Q: The target is the bacterial Immunity protein 70: MAVGLKVKFNWYQIGESELLYSFFSTIAYNLENNIWGSKFPTIMIDLYQGKVDVDKLQFVEQELQTIRNELSLLPVNKLIWNIDDLSKMPPWGTNISKDIRNLSDYYVTSDGNNLLDVLFKAINKAKELKSYLEISSI

The starting minibinder is: DDDEDEEELYEAFREALREFIRAAKSGRDPEAAFENFYGQLKVAGEYSEEFEEVAEAVEEAPNIEQALRILADFSDGDDDGAEEFIRIFAQ

This is the structural model for those sequences.
Amino acid sequence: MAVGLKVKFNWYQIGESELLYSFFSTIAYNLENNIWGSKFPTIMIDLYQGKVDVDKLQFVEQELQTIRNELSLLPVNKLIWNIDDLSKMPPWGTNISKDIRNLSDYYVTSDGNNLLDVLFKAINKAKELKSYLEISSI
Amino acid sequence: DDDEDEEELYEAFREALREFIRAAKSGRDPEAAFENFYGQLKVAGEYSEEFEEVAEAVEEAPNIEQALRILADFSDGDDDGAEEFIRIFAQ
């Protein structure tokens, strides 16, 4: 299933839902001591559930800035593909580009962009348009 | 306000098209870059019968070159990005 971010009429491609779930799993496990939403509730609860309302856009942005910084300090082997089954591995295993040095670079959208960059772009558009941000599938 | 929404819808389409052209010129995989633009076209089709018809035609196109020709015909007037993009792929 392919998912993306929607801000009013704008679409921002992500890719497979499993990749996005791994992004959340990695945050929960490594940055929240496996207590989902305890540190980044707007990302891990509101966005994870599919919608960030306008009045929370500044909070989701601040949380994402912290997430980027903390992920940049973690080696790729700290990724969690699925927090519900820690034995699961990404389909490509450990076969990744040498340019991916830490977890802030690891998540790449199906159209080749850094997932964190795409999230910031969508949040900024939502702030510009004074619109909610949502996860949607097509 | 329908006129404002229609203008915003078309602007989202043009912005996505400009991004696709930029990505293709940078040497990125054109099919991967097109995937994002196709997503934008599908979203636009949720709000406009005209975009829905274009999205259906693009989906049924046998290859990306024919999809781009459909988009060029749809992007008449002052939008020269799709025509330039088709010339790039025709090389």

A: Every structure and binding outcome here comes from computation rather than experiment.

Q: Is predicted binding diminished by the binder substitution Tyr47His?

A: No, it is about the same. Tyr47, on the binder's second helix, hydrogen-bonds to target Lys6 and rests against both Lys6 and Phe9. Histidine keeps only the Phe9 contact, which suggests the hydrogen bond is dispensable. The starting design remains the running best.

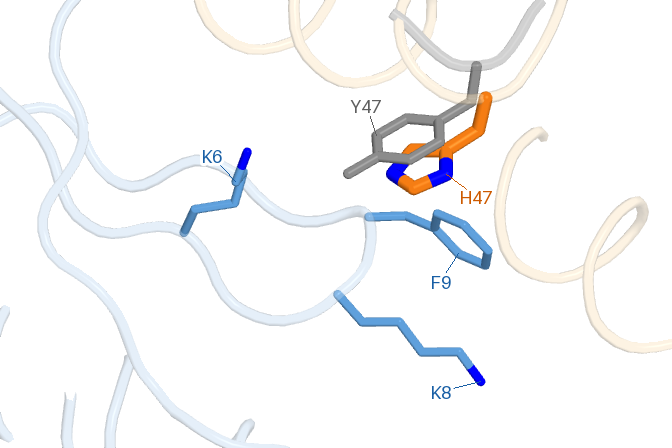
Tyr47His beside target Lys6, Lys8 and Phe9, with the old side chain gray, the new one orange and target residues blue. In every panel, a dashed line is a polar contact in that particular model; only those that persist from model to model count as bonds in the text.

Q: Would you classify predicted binding with Glu19Phe as increased, decreased or unchanged?

A: Decreased. Glu19, on the binder's first helix, forms a salt bridge with target Lys121. The variant has no reliable modelled placement, but an uncharged ring cannot replace that charge pairing, which may account for the loss.

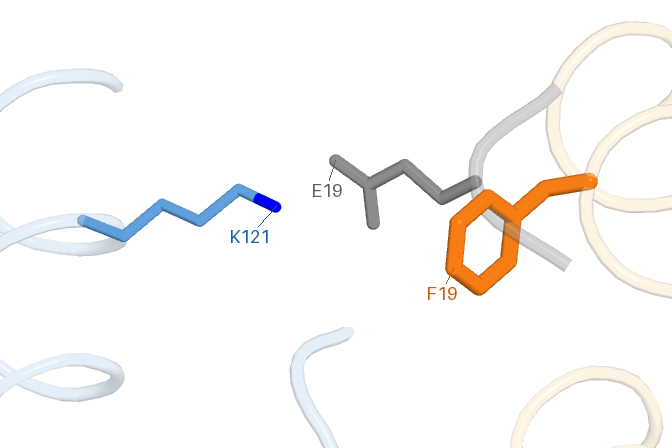
Glu19Phe with target Lys121.

Q: Is Tyr47Glu expected to retain, exceed or fall short of the running best's binding?

A: It is expected to retain it, so nothing is carried forward. Like histidine, glutamate touches target Phe9 and gives up the contacts with Lys6. Despite its negative charge, it forms no modelled salt bridge with that lysine.

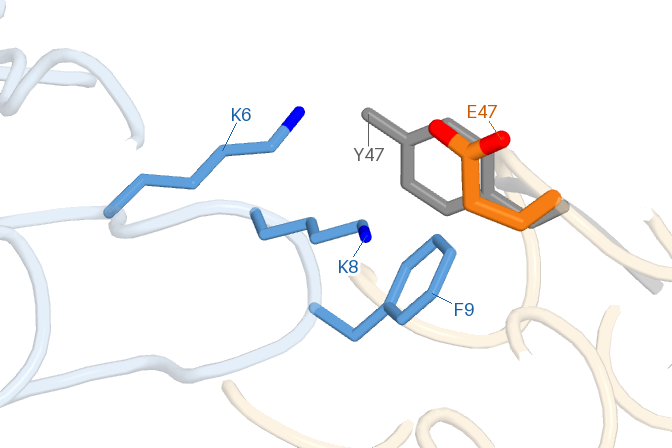
Tyr47Glu with target Lys6, Lys8 and Phe9.

Q: What's the predicted binding outcome of Leu9Ile?

A: No meaningful shift, and leucine stays. Both side chains reach from the binder's first helix to target Phe9. They are equally large and similarly hydrophobic, and the ring seems indifferent to where they branch.

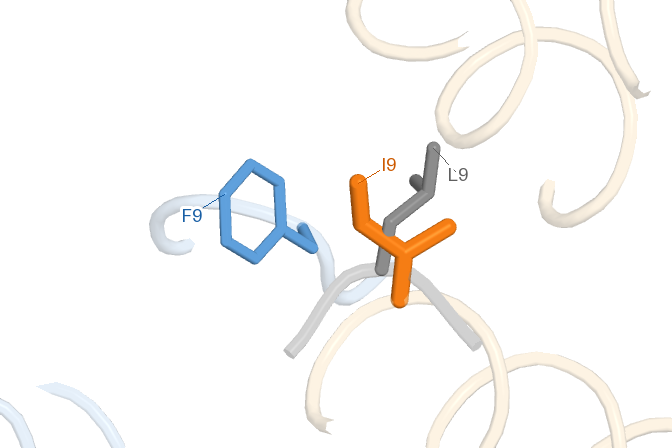
Leu9Ile with target Phe9.

Q: How do the predictions rate Asp5Leu: helps, hurts or neutral?

A: It hurts. Binder Asp5 lies against target Phe9, where leucine might seem a natural partner, yet the variant cannot be placed with confidence. The contacts don't explain this. One possibility is that aspartate, often favorable near the start of a helix, steadies the binder's first helix.

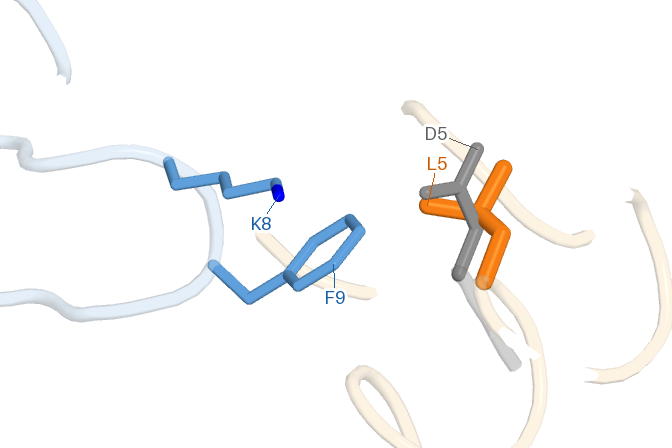
Asp5Leu with target Lys8 and Phe9.

Q: In which direction does Glu15Arg + Glu19Ala + Arg28Ser + Glu35Asn push predicted binding?

A: Downward. In the running best, Glu15 and Glu19 pair with target Lys125 and Lys121, while Arg28 in a loop and Glu35 on the second helix hydrogen-bond to target Asn113 and Gln13. The new contacts are uncertain. Removing both acids that face lysines plausibly costs something, but no single substitution can be blamed.

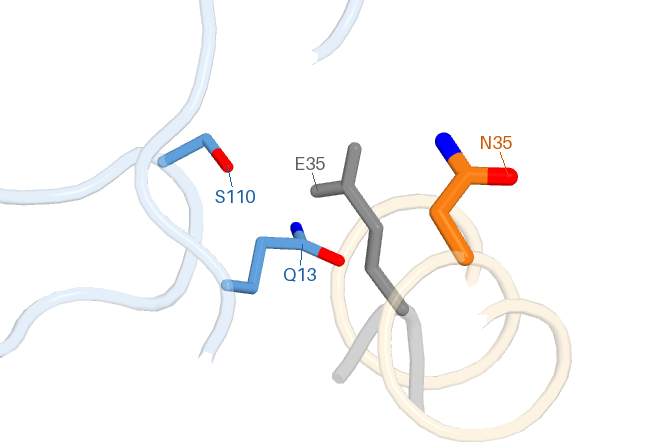
Glu35Asn with target Gln13 and Ser110.

Q: Is modelled binding diminished in the Ala12Tyr + Gly39Val + Gln40Thr + Tyr47Val variant?

A: Yes, greatly, and no dependable bound arrangement emerges. Binder Ala12 and Tyr47 originally touch target Phe9, Gly39 grazes target Trp11 and Ile138, and Gln40 hydrogen-bonds to the target backbone at Phe9 and Trp11. Enlarging two small residues could crowd the interface, and threonine may be too short to reach that backbone.

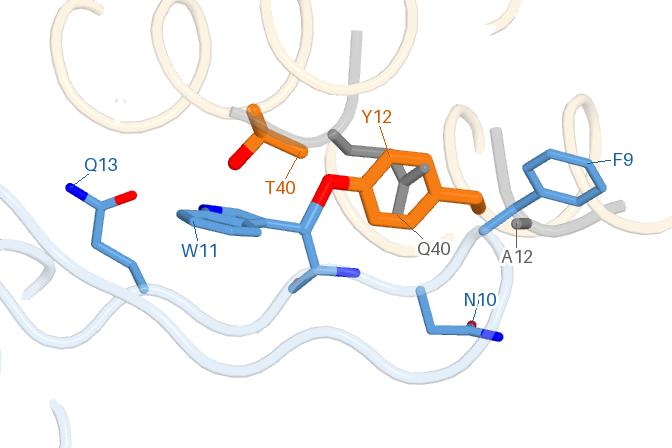
Gln40Thr and Ala12Tyr with target Phe9, Asn10, Trp11 and Gln13.

Q: With Gln40Leu alone, is computed binding increased, decreased or unchanged?

A: Sharply decreased. From the binder's second helix, Gln40 lies against target Trp11 as well as making its backbone hydrogen bonds. Leucine offers a hydrophobic surface but no side-chain donor or acceptor. Its placement is unresolved, though the result suggests those bonds matter.

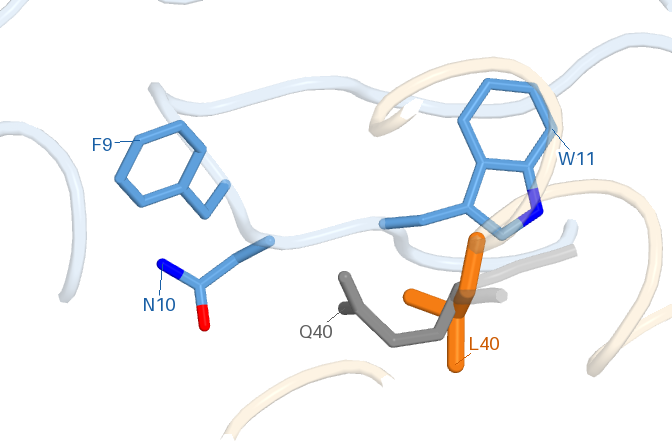
Gln40Leu with target Phe9, Asn10 and Trp11.

Q: Does Gln40Arg retain, exceed or fall short of the running best's predicted binding?

A: It falls far short, with no trustworthy model of the complex. Glutamine's amide can both donate and accept hydrogen bonds, whereas arginine's longer, charged side chain only donates. The target backbone at Phe9 and Trp11 apparently needs a closer match than polarity alone.

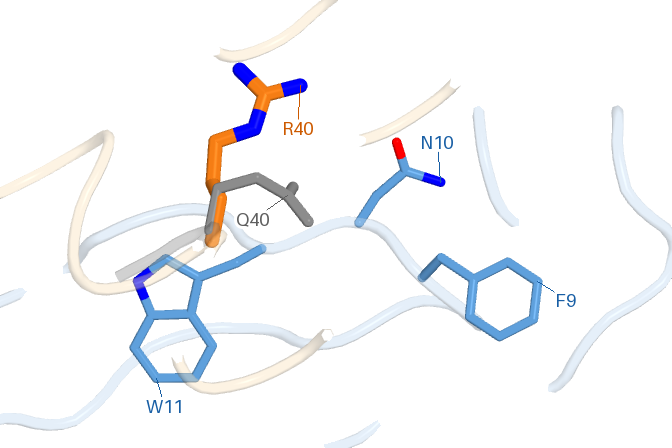
Gln40Arg with target Phe9, Asn10 and Trp11.

Q: What's the expected outcome for binding of Glu15Ser?

A: No real change, so the running best stands. Glu15 on the binder's first helix forms a salt bridge with target Lys125, while the shorter serine makes no lasting contact. That bridge seems to add little, as is common when water competes for the charges.

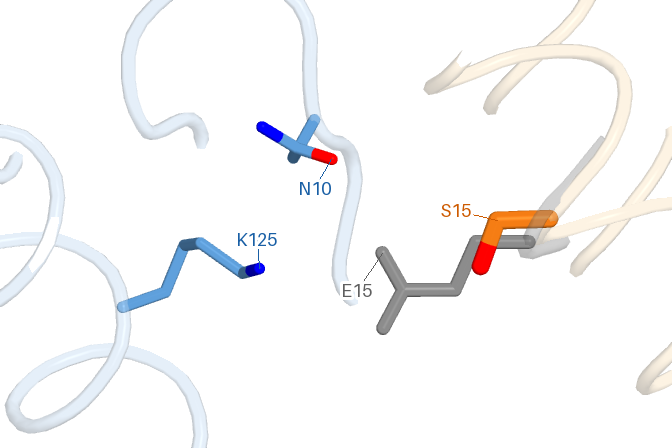
Glu15Ser with target Asn10 and Lys125.

Q: Is Tyr47Arg predicted to help, hurt or be neutral?

A: To hurt badly. The new contacts are unclear, but losing tyrosine's hydrogen bond to target Lys6 is an unlikely cause, since histidine and glutamate lose it harmlessly. More plausibly, a long, positive side chain is unwelcome near target Lys6 and Lys8.

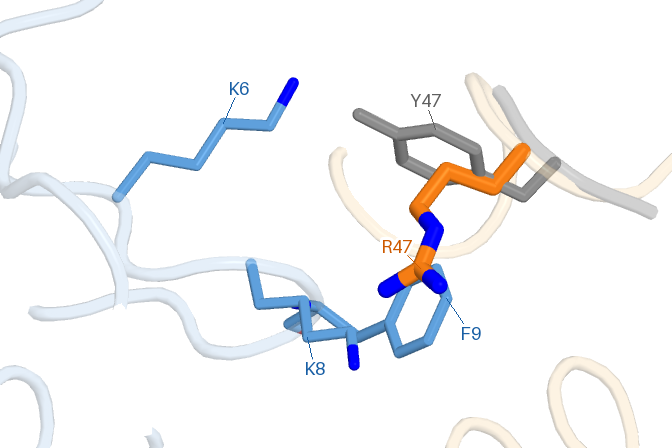
Tyr47Arg, laid onto the earlier design's pose, with target Lys6, Lys8 and Phe9.

Q: Which way does Leu9Met + Glu15Lys + Arg28His + Glu35Leu move computed binding?

A: Downward. The original residues contact target Phe9, Lys125, Asn113 and Gln13, respectively, and their replacements cannot be positioned reliably. A lysine at binder position 15 might repel target Lys125, and histidine might not reach Asn113, but these effects cannot be separated.

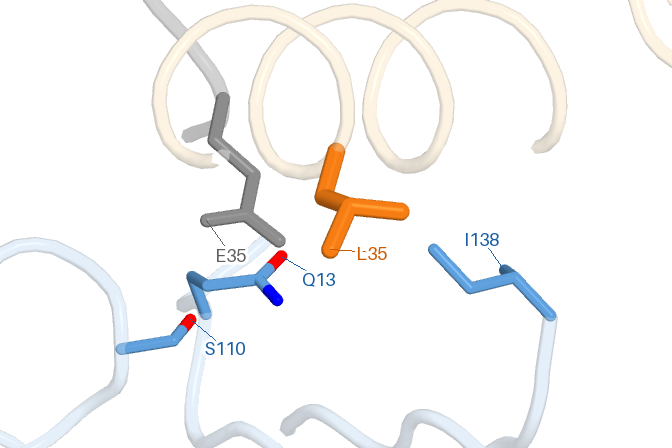
Glu35Leu with target Gln13, Ser110 and Ile138.

Q: Does Glu35Ile diminish predicted binding?

A: No, it greatly enhances it, and this variant becomes the running best. Binder Glu35 both hydrogen-bonds to target Gln13 and lies against it; isoleucine keeps the packing without the bond. A nonpolar side chain may cover this spot without the cost of stripping water from a charge. Asparagine and leucine appear here only alongside other substitutions, so their own effects are unknown.

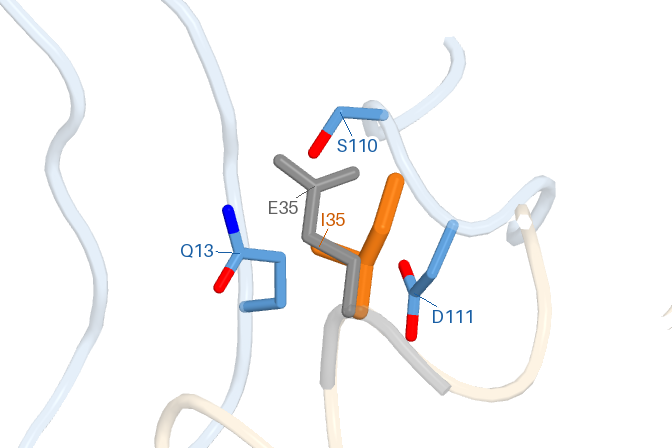
Glu35Ile with target Gln13, Ser110 and Asp111.

Q: On that design, what's the modelled outcome of Leu9Asn + Glu19Ala + Gln40Met + Glu46Ala?

A: A large reduction, with no settled binding arrangement. In the running best, Leu9 meets target Phe9, Glu19 only brushes target Lys121, and Glu46 pairs with target Lys6. Methionine cannot reproduce Gln40's bonds to the target backbone, which could be enough to explain the drop, though the other substitutions may contribute.

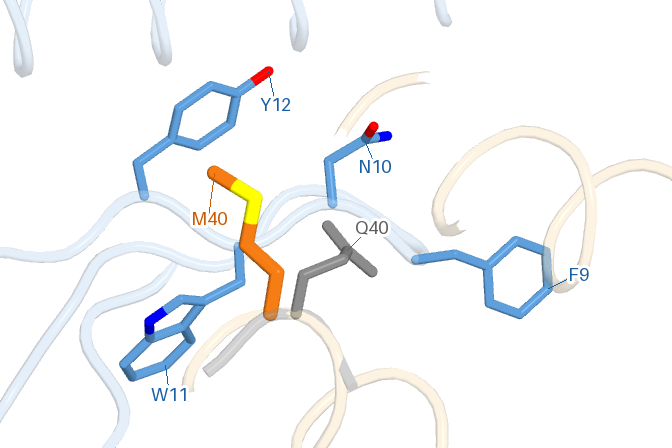
Gln40Met, laid onto the earlier design's pose, with target Phe9, Asn10, Trp11 and Tyr12.

Q: How does Gln40Thr by itself rate in the predictions: helpful, harmful or neutral?

A: Very harmful. Threonine can form hydrogen bonds, but it is shorter than glutamine and less suited to a helix. Although its position is uncertain, it probably cannot span the gap to the backbone of target Phe9 and Trp11.

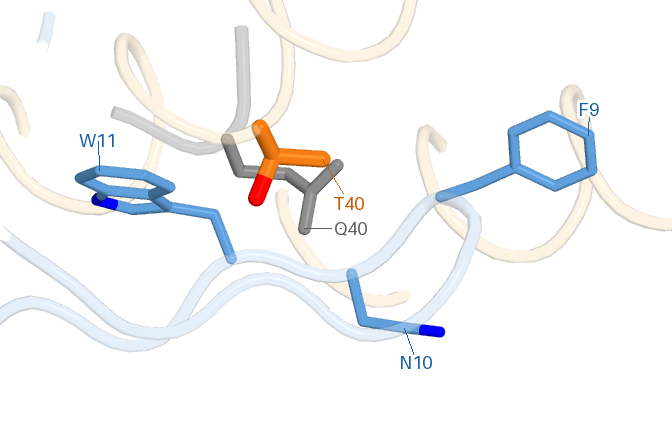
Gln40Thr with target Phe9, Asn10 and Trp11.

Q: In which direction does Ala32Lys + Lys42Gln + Val43Leu + Tyr47His push expected binding?

A: Upward, and all four join Ile35 in the running best. They lie along the binder's second helix. Lys32 settles against target Ser110 and Asp111, which alanine hardly reaches, and Gln42 keeps lysine's contact with target Ile138. Leu43 holds valine's contacts with target Phe9 and Trp11 and adds Lys6 and Asn10.

His47 stays on target Phe9 without the hydrogen bond to Lys6. Salt bridges from binder Asp5 to target Lys8 and from binder Glu46 to target Lys6 also disappear. Broader packing may outweigh those losses, but no one substitution can take the credit.

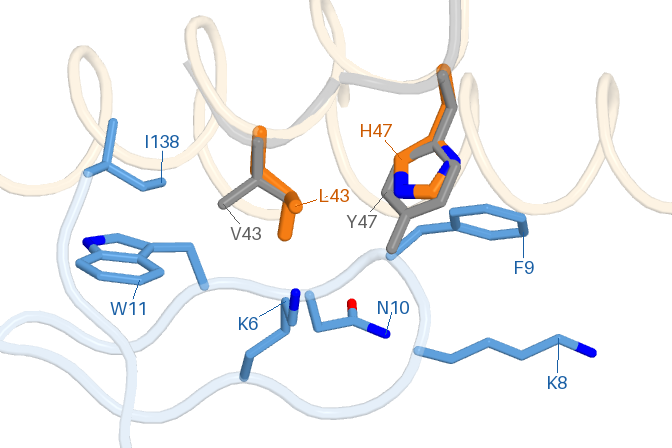
Val43Leu and Tyr47His with target Lys6, Lys8, Phe9, Asn10, Trp11 and Ile138.

Q: Is computed binding diminished in the Asp5Glu + Leu9Gln + Glu19Leu + Ile35Val variant?

A: Yes, severely, and its contacts cannot be assigned. Beforehand, binder Asp5 and Leu9 touch target Phe9, Glu19 pairs with target Lys121, and Ile35 covers target Gln13. Added polarity beside the ring, a missing charge and a smaller side chain at position 35 could each play a part.

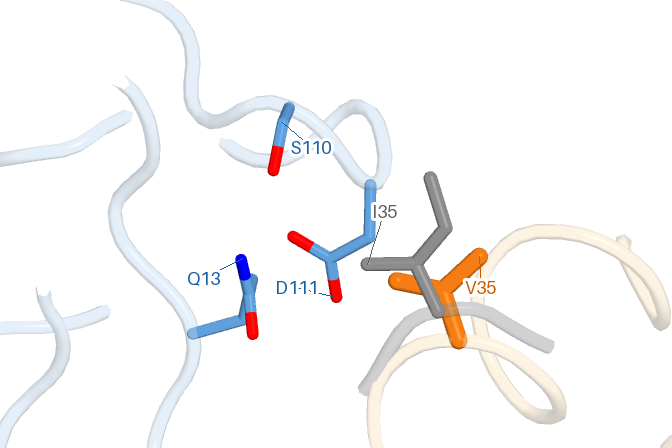
Ile35Val, laid onto the earlier design's pose, with target Gln13, Ser110 and Asp111.

Q: With Gln40Thr on the current running best, is predicted binding increased, decreased or unchanged?

A: Strongly decreased. Here the model shows threonine only skimming target Phe9 and Trp11, with glutamine's backbone hydrogen bonds gone. Binder Ala12 also loses contact with target Asn10, and binder Lys32 with target Ser110. This suggests that Gln40 helps seat the wider interface.

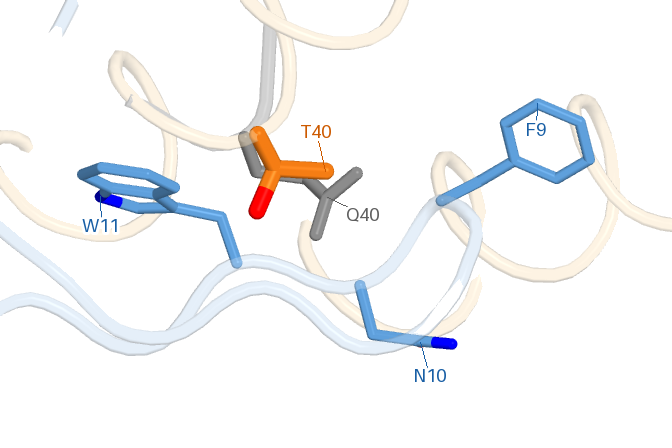
Gln40Thr with target Phe9, Asn10 and Trp11.

Q: Does Leu71Val retain, exceed or fall short of the running best's modelled binding?

A: It exceeds it and is kept. Position 71 is on the binder's fourth helix, and neither leucine nor valine touches the target consistently, so the contacts don't explain the gain. An adjustment in the binder's own packing is possible.

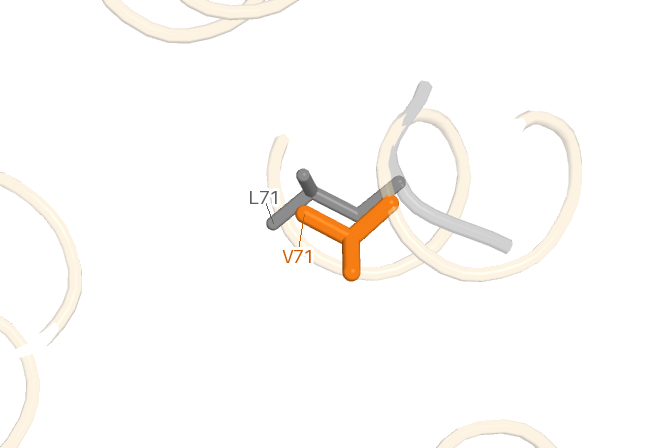
Leu71Val, with no target residue close enough to be drawn.

Q: Which design is best overall?

A: The one carrying Ala32Lys + Glu35Ile + Lys42Gln + Val43Leu + Tyr47His + Leu71Val. It is predicted to bind far better than the start, and its interface is modelled with confidence.

Its sequence is: DDDEDEEELYEAFREALREFIRAAKSGRDPEKAFINFYGQLQLAGEHSEEFEEVAEAVEEAPNIEQALRIVADFSDGDDDGAEEFIRIFAQ

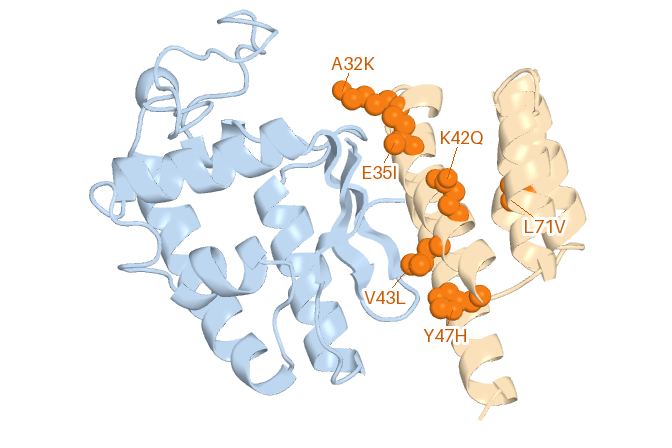
The final complex, with the target pale blue, the binder pale orange and side chains that differ from the start as orange spheres.

Q: What does this target want from a binder?

A: Above all, the predictions favor glutamine at binder position 40, hydrogen-bonded to the target backbone at Phe9 and Trp11. Binder Asn36 similarly engages the backbone of target Gln13, though no variant tests it. Around target Phe9, the favored design places Asp5, Glu8, Leu9, Ala12, Leu43 and His47. Isoleucine is tolerated at position 9, and tyrosine, histidine and glutamate perform alike at 47.

The clearest predicted gain comes from hydrophobic isoleucine at 35, against target Gln13. Binder Lys32, Gln42, Leu43 and His47 are favored as a group, and Val71 helps from outside the interface. The acid at 19, facing target Lys121, looks worth keeping, while the one at 15 can give way to serine. The predictions disfavor leucine at 5, phenylalanine at 19 and especially arginine at 47 or any tested replacement for Gln40.